Biochemist: The target is a STAS domain-containing protein from Actinomycetota: MRSPEAPLPEPVVWALGPGLARADIPGLCDRLEILLDAVDGVVEFDVSAVHRPDAVTVDALARLHLAARRRGRRIQISGASPGLVALLSLIGLADVLPLR

The starting nanobody, numbered sequentially along the chain, is: EVQLVESGGGLVQAGGFLRLSCELRGSTLRGYVMAWFRQAPGKEREFVAGMLAEGTYSEFVKGRFTISRDNAKSTVYLQMSSLKPEDTAIYFCARSRRYNADGRSEEYKYWGRGTQVTVSS

Predicted structure:
């Protein structure tokens, strides 16, 4: 049976750079809210440039997830290193963030 | 097939105005970064303006050029004012799905063939 709905749009991709500081996170969340108003689908965060993920990385992804969730929207993560996957799993975020 | 078609270029005197259009065929503008680049003879292609939600501009054109979009018409515009001979170039429309592609031309997958803008003194 063919779906009556059009295919979902490709996710817009936001590349997170290395060296993310905790002070940057509120600005990322503000920009995500603006972006969510401009797009219909999931926002994908490409974290492949994050070679040394740490607690700030996890905090950023958690707060971005929550910012999207407050608007009834979702994010997904691409390019996560095994180390980042482990950190996300440790705090329980791997269950709620689609990893690609 | 995704195709970008620029139009609106031409010859104009310094201080003049032009509006460039870029029609997207075979897809939608919504959810994509659209940008204008330009290339003058003997120079590398350079970023002019880009937009998904709000416009960003190179320092050479800030305050003189405005990028906008009409999603219903699948068209992106570049309104150019106070044109200078230095603005003479082929202007290209480009599309990326990377939100922070910015002025990095390698992040744009689809390109139009360009439209010539010539500004005479």
């Amino acid at each position: 049976m063919r779906s009556p709905e059009a295919p979902l749009p490709e996710p817009v991709v936001w590349a997170l750079g290395p060296g993310l500081a905790r002070a940057d996170i509120p600005g990322l969340c503000d920009r995500l809210e603006i972006l969510l108003d401009a797009v219909d689908g999931v926002v994908e965060f490409d974290v492949s440039a994050v070679h040394r993920p740490d607690a700030v990385t996890v905090d950023a992804l958690a707060r971005l997830h929550l910012a999207a969730r407050r608007r009834g929207r979702r994010i997904q993560i691409s390019g996560a290193s095994p180390g980042l996957v482990a950190l996300l799993s440790l705090i329980g975020l791997a269950d709620v963030l689609p990893l690609r | 097939e995704v195709q970008l078609v620029e139009s609106g270029g031409g010859l104009v005197q310094a201080g003049g105005f032009l509006r460039l259009s870029c029609e997207l065929r075979g897809s939608t503008l919504r959810g994509y970064v659209m940008a204008w680049f330009r290339q003058a003879p003997g120079k590398e292609r350079e970023f002019v303006a880009g937009m998904l939600a709000e416009g960003t501009y190179s320092e050479f054109v800030k305050g003189r050029f405005t990028i906008s979009r009409d999603n219903a018409k699948s068209t992106v515009y570049l309104q150019m004012s106070s044109l200078k001979p230095e603005d003479t170039a082929i202007y290209f429309c480009a599309r990326s799905r990377r939100y922070n592609a910015d002025g990095r031309s390698e992040e744009y997958k689809y390109w139009g063939r360009g439209t010539q803008v010539t500004v005479s003194s």

Structural biologist: All structures and outcomes here are computed predictions about the interface, not measurements.

Biochemist: Binder Y99, in CDR3, makes a backbone-to-backbone hydrogen bond with target V13 and rests against W14 and L35. Is Y99K predicted to be enhancing, neutral or detrimental?

Structural biologist: Detrimental. The mutant has no reliable placement on the target. A flexible, charged lysine probably suits that hydrophobic patch less than an aromatic ring does.

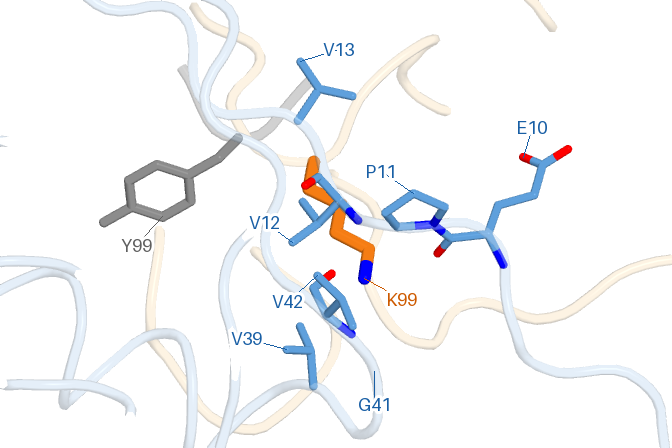
Y99K laid onto the earlier pose near target V12 and V13, with the old side chain gray, the new one orange and target residues blue. The close-ups each come from a single predicted structure, whose polar contacts are dashed; only those that persist from model to model count as bonds in the text.

Biochemist: Binder G31, in CDR1, grazes target V12, A38 and V39, while L52, in CDR2, contacts target L35. Tell me what G31S with L52F does to predicted affinity.

Structural biologist: Lowers it, and the docking becomes uncertain. Phenylalanine may crowd the target's helix, but the substitutions can't be judged separately.

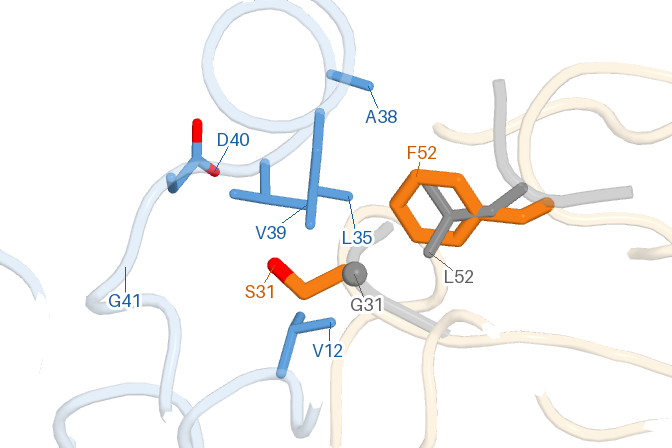
G31S and L52F with target L35, A38 and V39.

Biochemist: Binder R30, in CDR1, hydrogen-bonds to target A38's backbone, touches V39 and forms a salt bridge with D40. Do R30K, L52P and Y99M together improve modelled binding?

Structural biologist: No, it gets worse, with no dependable pose. Proline could distort CDR2, and methionine lacks tyrosine's flat ring.

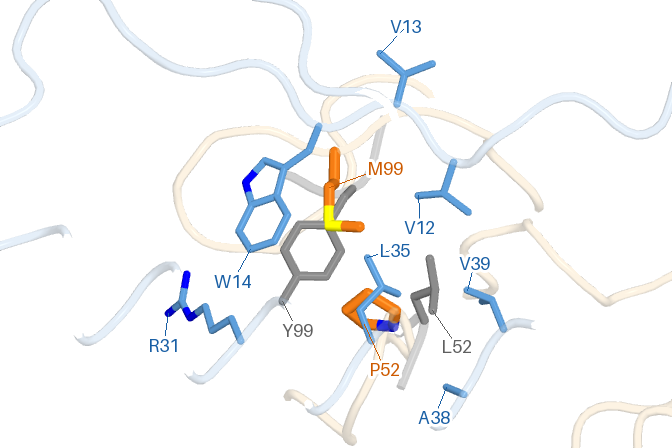
L52P and Y99M with target W14 and L35.

Biochemist: Binder N100, in CDR3, touches target A15 and hydrogen-bonds to its backbone. Should R30V, Y99W and N100E strengthen the hold?

Structural biologist: No, predicted binding weakens and the arrangement is unclear. Valine cannot make a salt bridge, tryptophan is bulkier, and glutamate is charged; any could contribute.

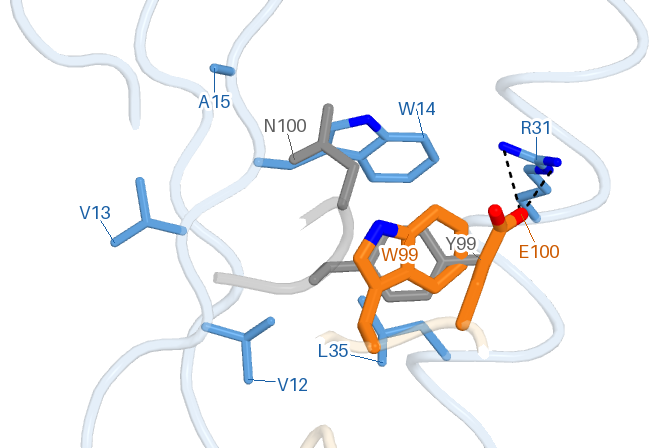
Y99W and N100E with target W14, A15 and L35.

Biochemist: In CDR3, binder R97 pairs with target E10, hydrogen-bonds to the P11 and V13 backbones and lies against V13. Binder R98 touches target V13 and pairs with D46. How would you classify R97S, R98K and N100L together?

Structural biologist: Detrimental in the prediction, which settles on no clear pose. Serine cannot replace arginine's charge, nor leucine asparagine's polar amide.

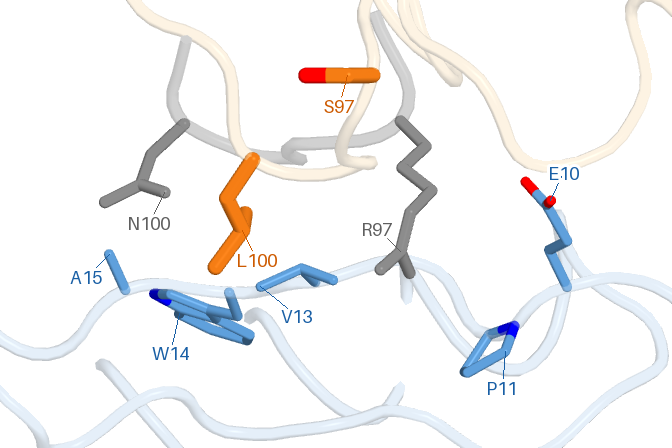
R97S and N100L laid onto the earlier pose near target E10 and A15.

Biochemist: What do R97I and Y99H, at the two binder residues bonding to target V13's backbone, do to computed affinity?

Structural biologist: They reduce it, leaving the placement doubtful. Backbone bonds are possible with either new residue, so the lost charge or the smaller ring is a likelier cause.

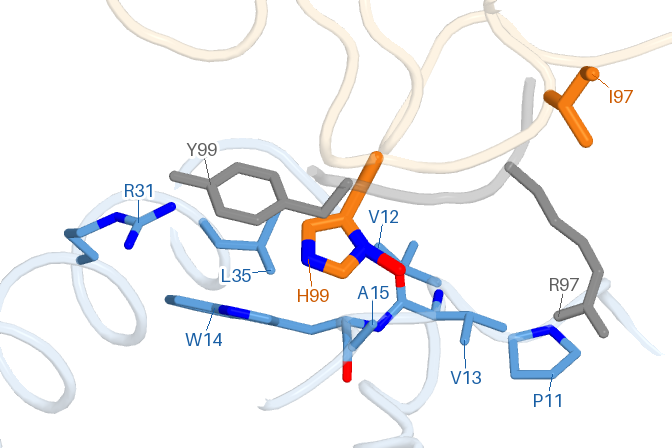
R97I and Y99H with target V13, W14 and L35.

Biochemist: Binder R30 and G31 sit by target V39, and R98 spans target V13 and D46. Do R30K, G31S and R98I improve predicted binding?

Structural biologist: Yes, greatly, and this becomes the running best. Binder K30 keeps the salt bridge to target D40, while S31 meets V39 and hydrogen-bonds to D40's backbone. Binder I98 stays against target V13 without the D46 pairing, and L52 gains target V39. Added hydrogen bonding and a hydrophobic match for valine plausibly help, though no substitution is isolated. R30K and G31S both appeared in weaker mutants, so context matters.

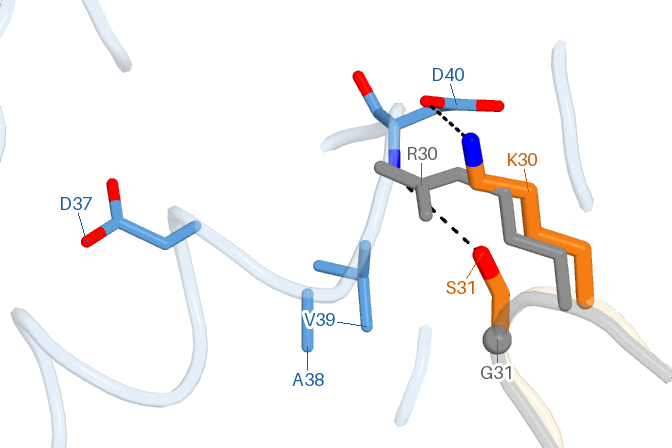
R30K and G31S with target V39 and D40.

Biochemist: Binder K30 now pairs with target D40, and I98 touches target V13. Do K30T and I98F tighten the modelled grip?

Structural biologist: No, it weakens sharply and no trustworthy pose emerges. Threonine gives up the charge, and phenylalanine may fit poorly against the strand.

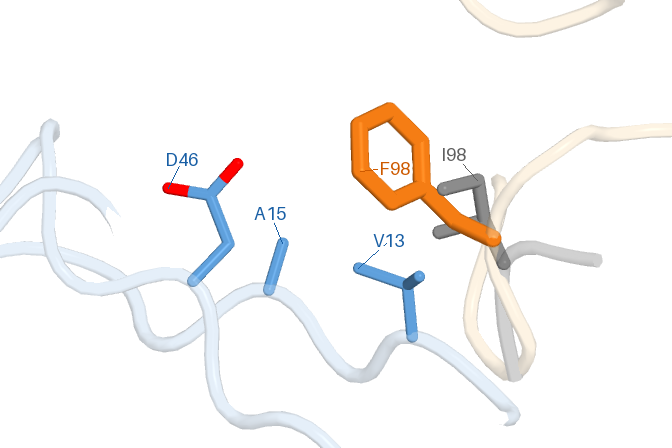
I98F with target V13, A15 and D46.

Biochemist: Binder Y99 still bridges target W14 and L35. Classify the predicted effect of Y99L.

Structural biologist: Strongly detrimental. Leucine keeps the backbone bond and contacts target V12, V13, W14 and V43, but loses L35, and binder R97 stops packing against target V13. Hydrophobicity alone seems insufficient; tyrosine's particular shape and reach may matter.

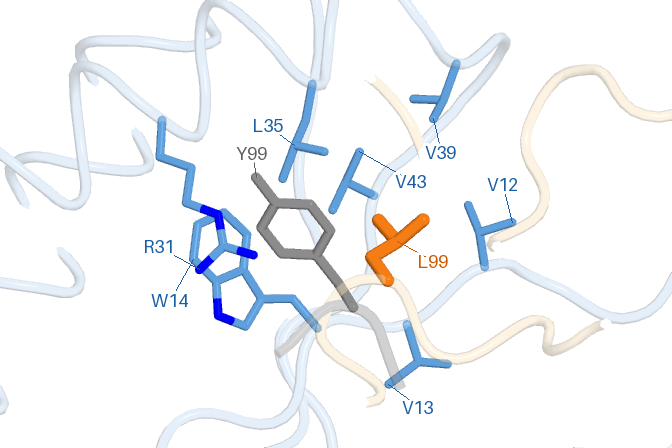
Y99L with target V13, W14, L35 and V43.

Biochemist: Binder S31 touches target V39 and bonds to D40's backbone; T56, in CDR2, has no lasting contact. Tell me how S31Q with T56Q affects predicted affinity.

Structural biologist: Raises it, and both are carried forward. Binder Q31 keeps that bond and nestles against target P9, V39 and D40, while Q56 stays uninvolved. The longer reach at 31 is the likelier explanation, though the two changed together.

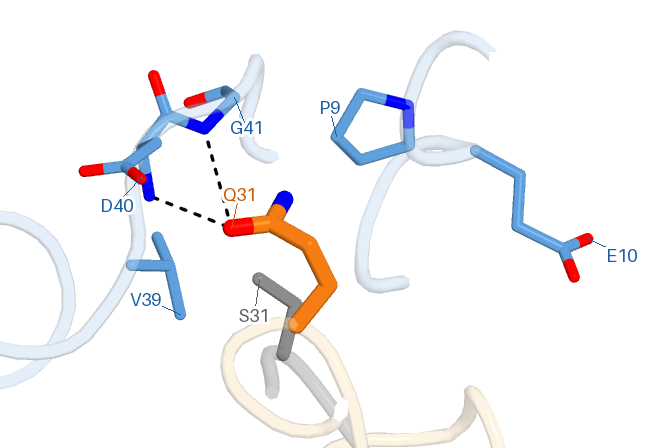
S31Q with target P9, V39 and D40.

Biochemist: Binder K30 and R97 pair with target D40 and E10, and I98 meets target V13. Do K30G, R97N and I98V help computed binding?

Structural biologist: No, it is far worse, without a convincing pose. Removing both positive charges probably leaves those acidic residues unpartnered.

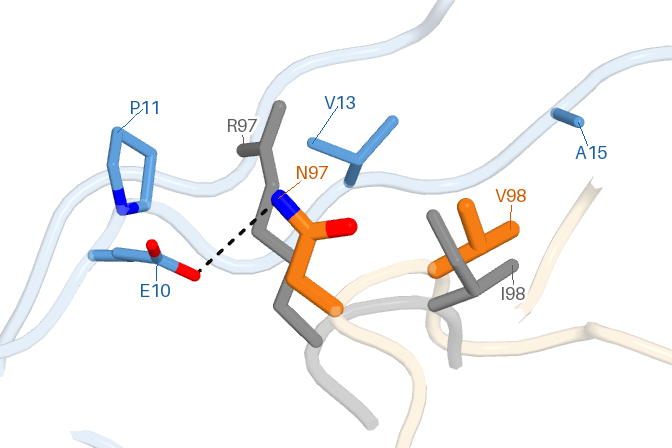
R97N and I98V with target E10 and V13.

Biochemist: Binder R97 and N100 contact the target from E10 to A15. Do R97L and N100D strengthen the predicted hold?

Structural biologist: No, it becomes much weaker and the docking is unresolved. Leucine cannot pair with glutamate, and aspartate loses asparagine's side-chain hydrogen-bond donor.

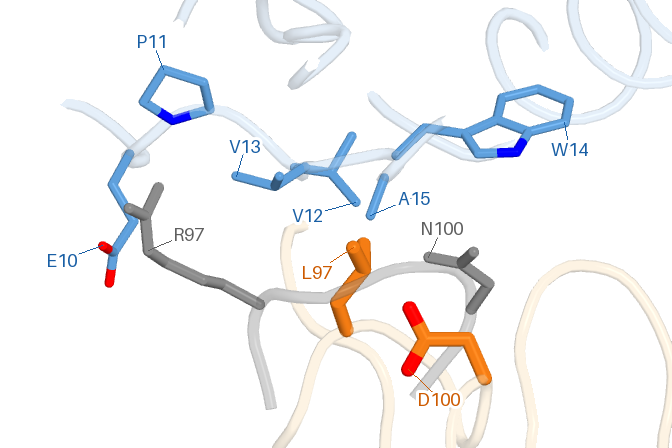
R97L and N100D laid onto the earlier pose near target E10 and A15.

Biochemist: And R97F alone, at the binder's partner for target E10: enhancing, neutral or detrimental?

Structural biologist: Predicted to be severely detrimental, with no secure placement. This isolates position 97 and suggests that bulk cannot replace arginine's charge and hydrogen bonding.

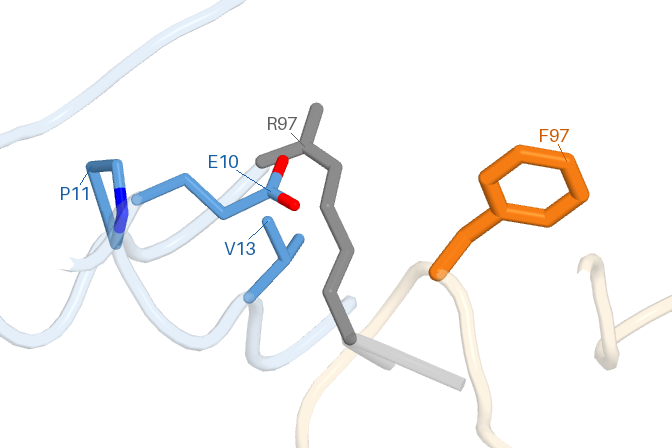
R97F laid onto the earlier pose near target E10, P11 and V13.

Biochemist: Binder G55, in CDR2, makes no consistent target contact. What does G55T do to modelled affinity?

Structural biologist: Increases it, giving a new running best. Threonine makes no consistent contact either, but binder A53 now meets target I34 and L35, and binder E54 forms a salt bridge with target R31. Replacing flexible glycine may shape the loop to face the helix.

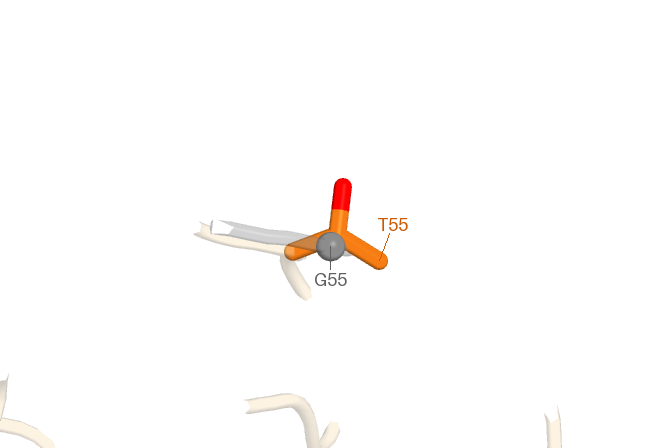
G55T, with no target residue close enough to be drawn.

Biochemist: Binder Y32, in CDR1, hydrogen-bonds to target E10, and A53 sits against that helix. Do Y32D and A53K improve predicted binding?

Structural biologist: No, it drops steeply and the pose is uncertain. Aspartate could repel target E10, while lysine puts length and charge against a hydrophobic surface.

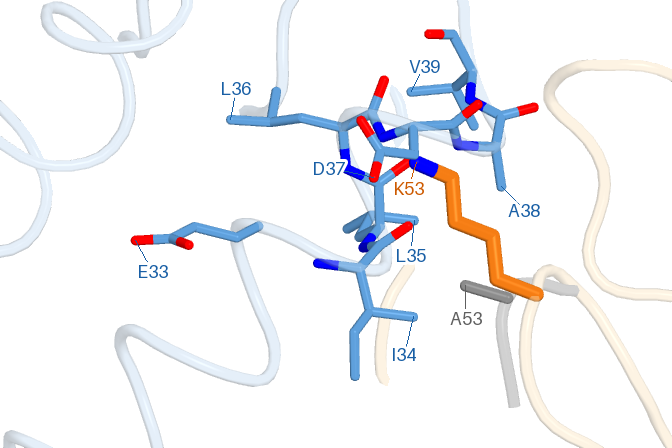
A53K laid onto the earlier pose near target I34 and L35.

Biochemist: Binder K30 and Y32 engage target D40 and E10. Do K30L and Y32K strengthen the computed interaction?

Structural biologist: No, it weakens greatly. Neither new residue keeps a stable target contact. Lysine at 32 finds no lasting pairing with target E10, so geometry apparently matters alongside charge.

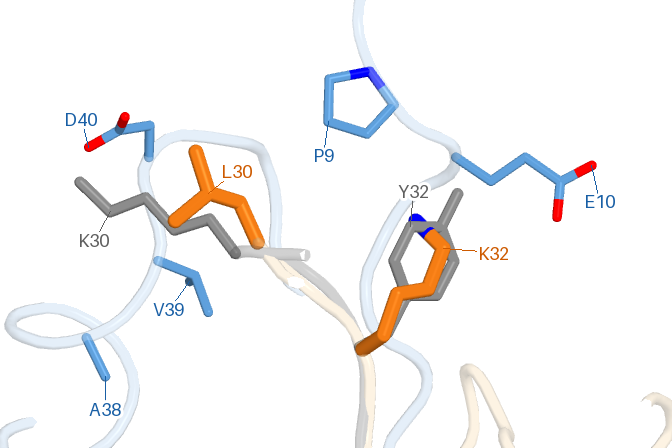
K30L and Y32K with target E10 and D40.

Biochemist: Binder L52 covers target L35 and V39, A53 meets target I34 and L35, and N100 lies along target W14 and A15. Classify L52S, A53V and N100D together.

Structural biologist: Highly detrimental in the prediction, with no reliable docking. Serine would shrink the hydrophobic contact, though valine's bulk or aspartate's charge could also be responsible.

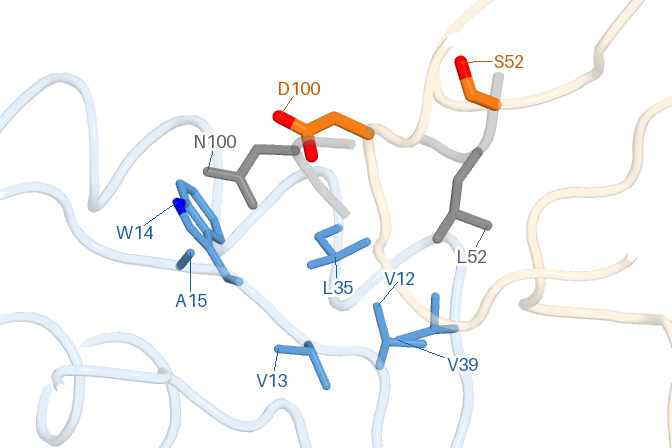
L52S and N100D with target A15, L35 and V39.

Biochemist: Binder K30, Y32 and N100 make polar contacts with target D40, E10 and A15. What do K30W, Y32K and N100M do to predicted affinity?

Structural biologist: They lower it greatly, leaving the placement unsettled. Losing several polar contacts at once is a plausible cause.

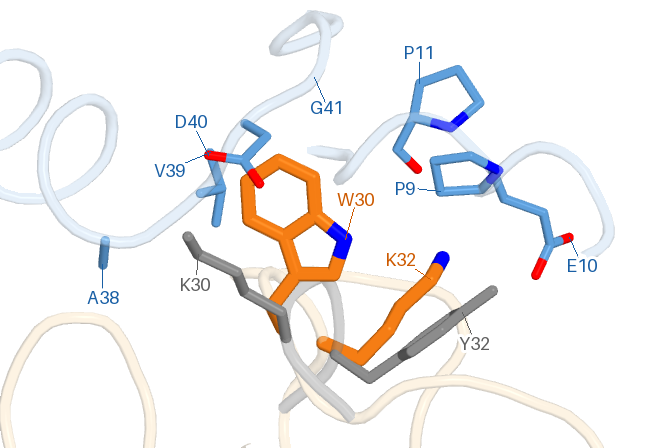
K30W and Y32K laid onto the earlier pose near target E10 and D40.

Biochemist: Which design is best overall?

Structural biologist: The one carrying R30K, G31Q, G55T, T56Q and R98I. It has a confidently modelled interface and is predicted to bind far better than the start: EVQLVESGGGLVQAGGFLRLSCELRGSTLKQYVMAWFRQAPGKEREFVAGMLAETQYSEFVKGRFTISRDNAKSTVYLQMSSLKPEDTAIYFCARSRIYNADGRSEEYKYWGRGTQVTVSS

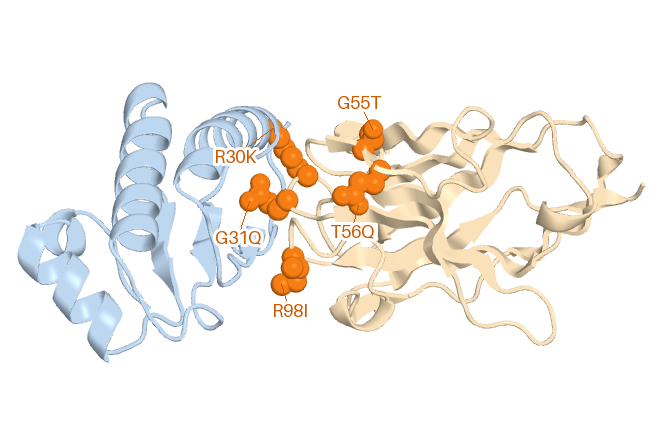
The final complex, with the target pale blue, the binder pale orange and side chains differing from the start as orange spheres.

Biochemist: What does this target want from a binder?

Structural biologist: The predictions favor a CDR3 that pairs backbones with target V13, using arginine at 97 for target E10, isoleucine at 98 against V13, tyrosine at 99 across W14 and L35, and asparagine at 100 for A15's backbone.

In CDR1, they favor lysine at 30 for target D40, glutamine at 31 for the D40 and G41 backbones, and tyrosine at 32 for E10. In CDR2, leucine at 52 and a small alanine at 53 cover target I34, L35 and V39, glutamate at 54 pairs with target R31, and threonine at 55 seems to support the loop.

They argue most directly against replacing binder R97 or Y99. Removing the positive charge at 30, or altering 32, 52, 53 or 100, also looks unfavorable, though that evidence comes only from combined substitutions.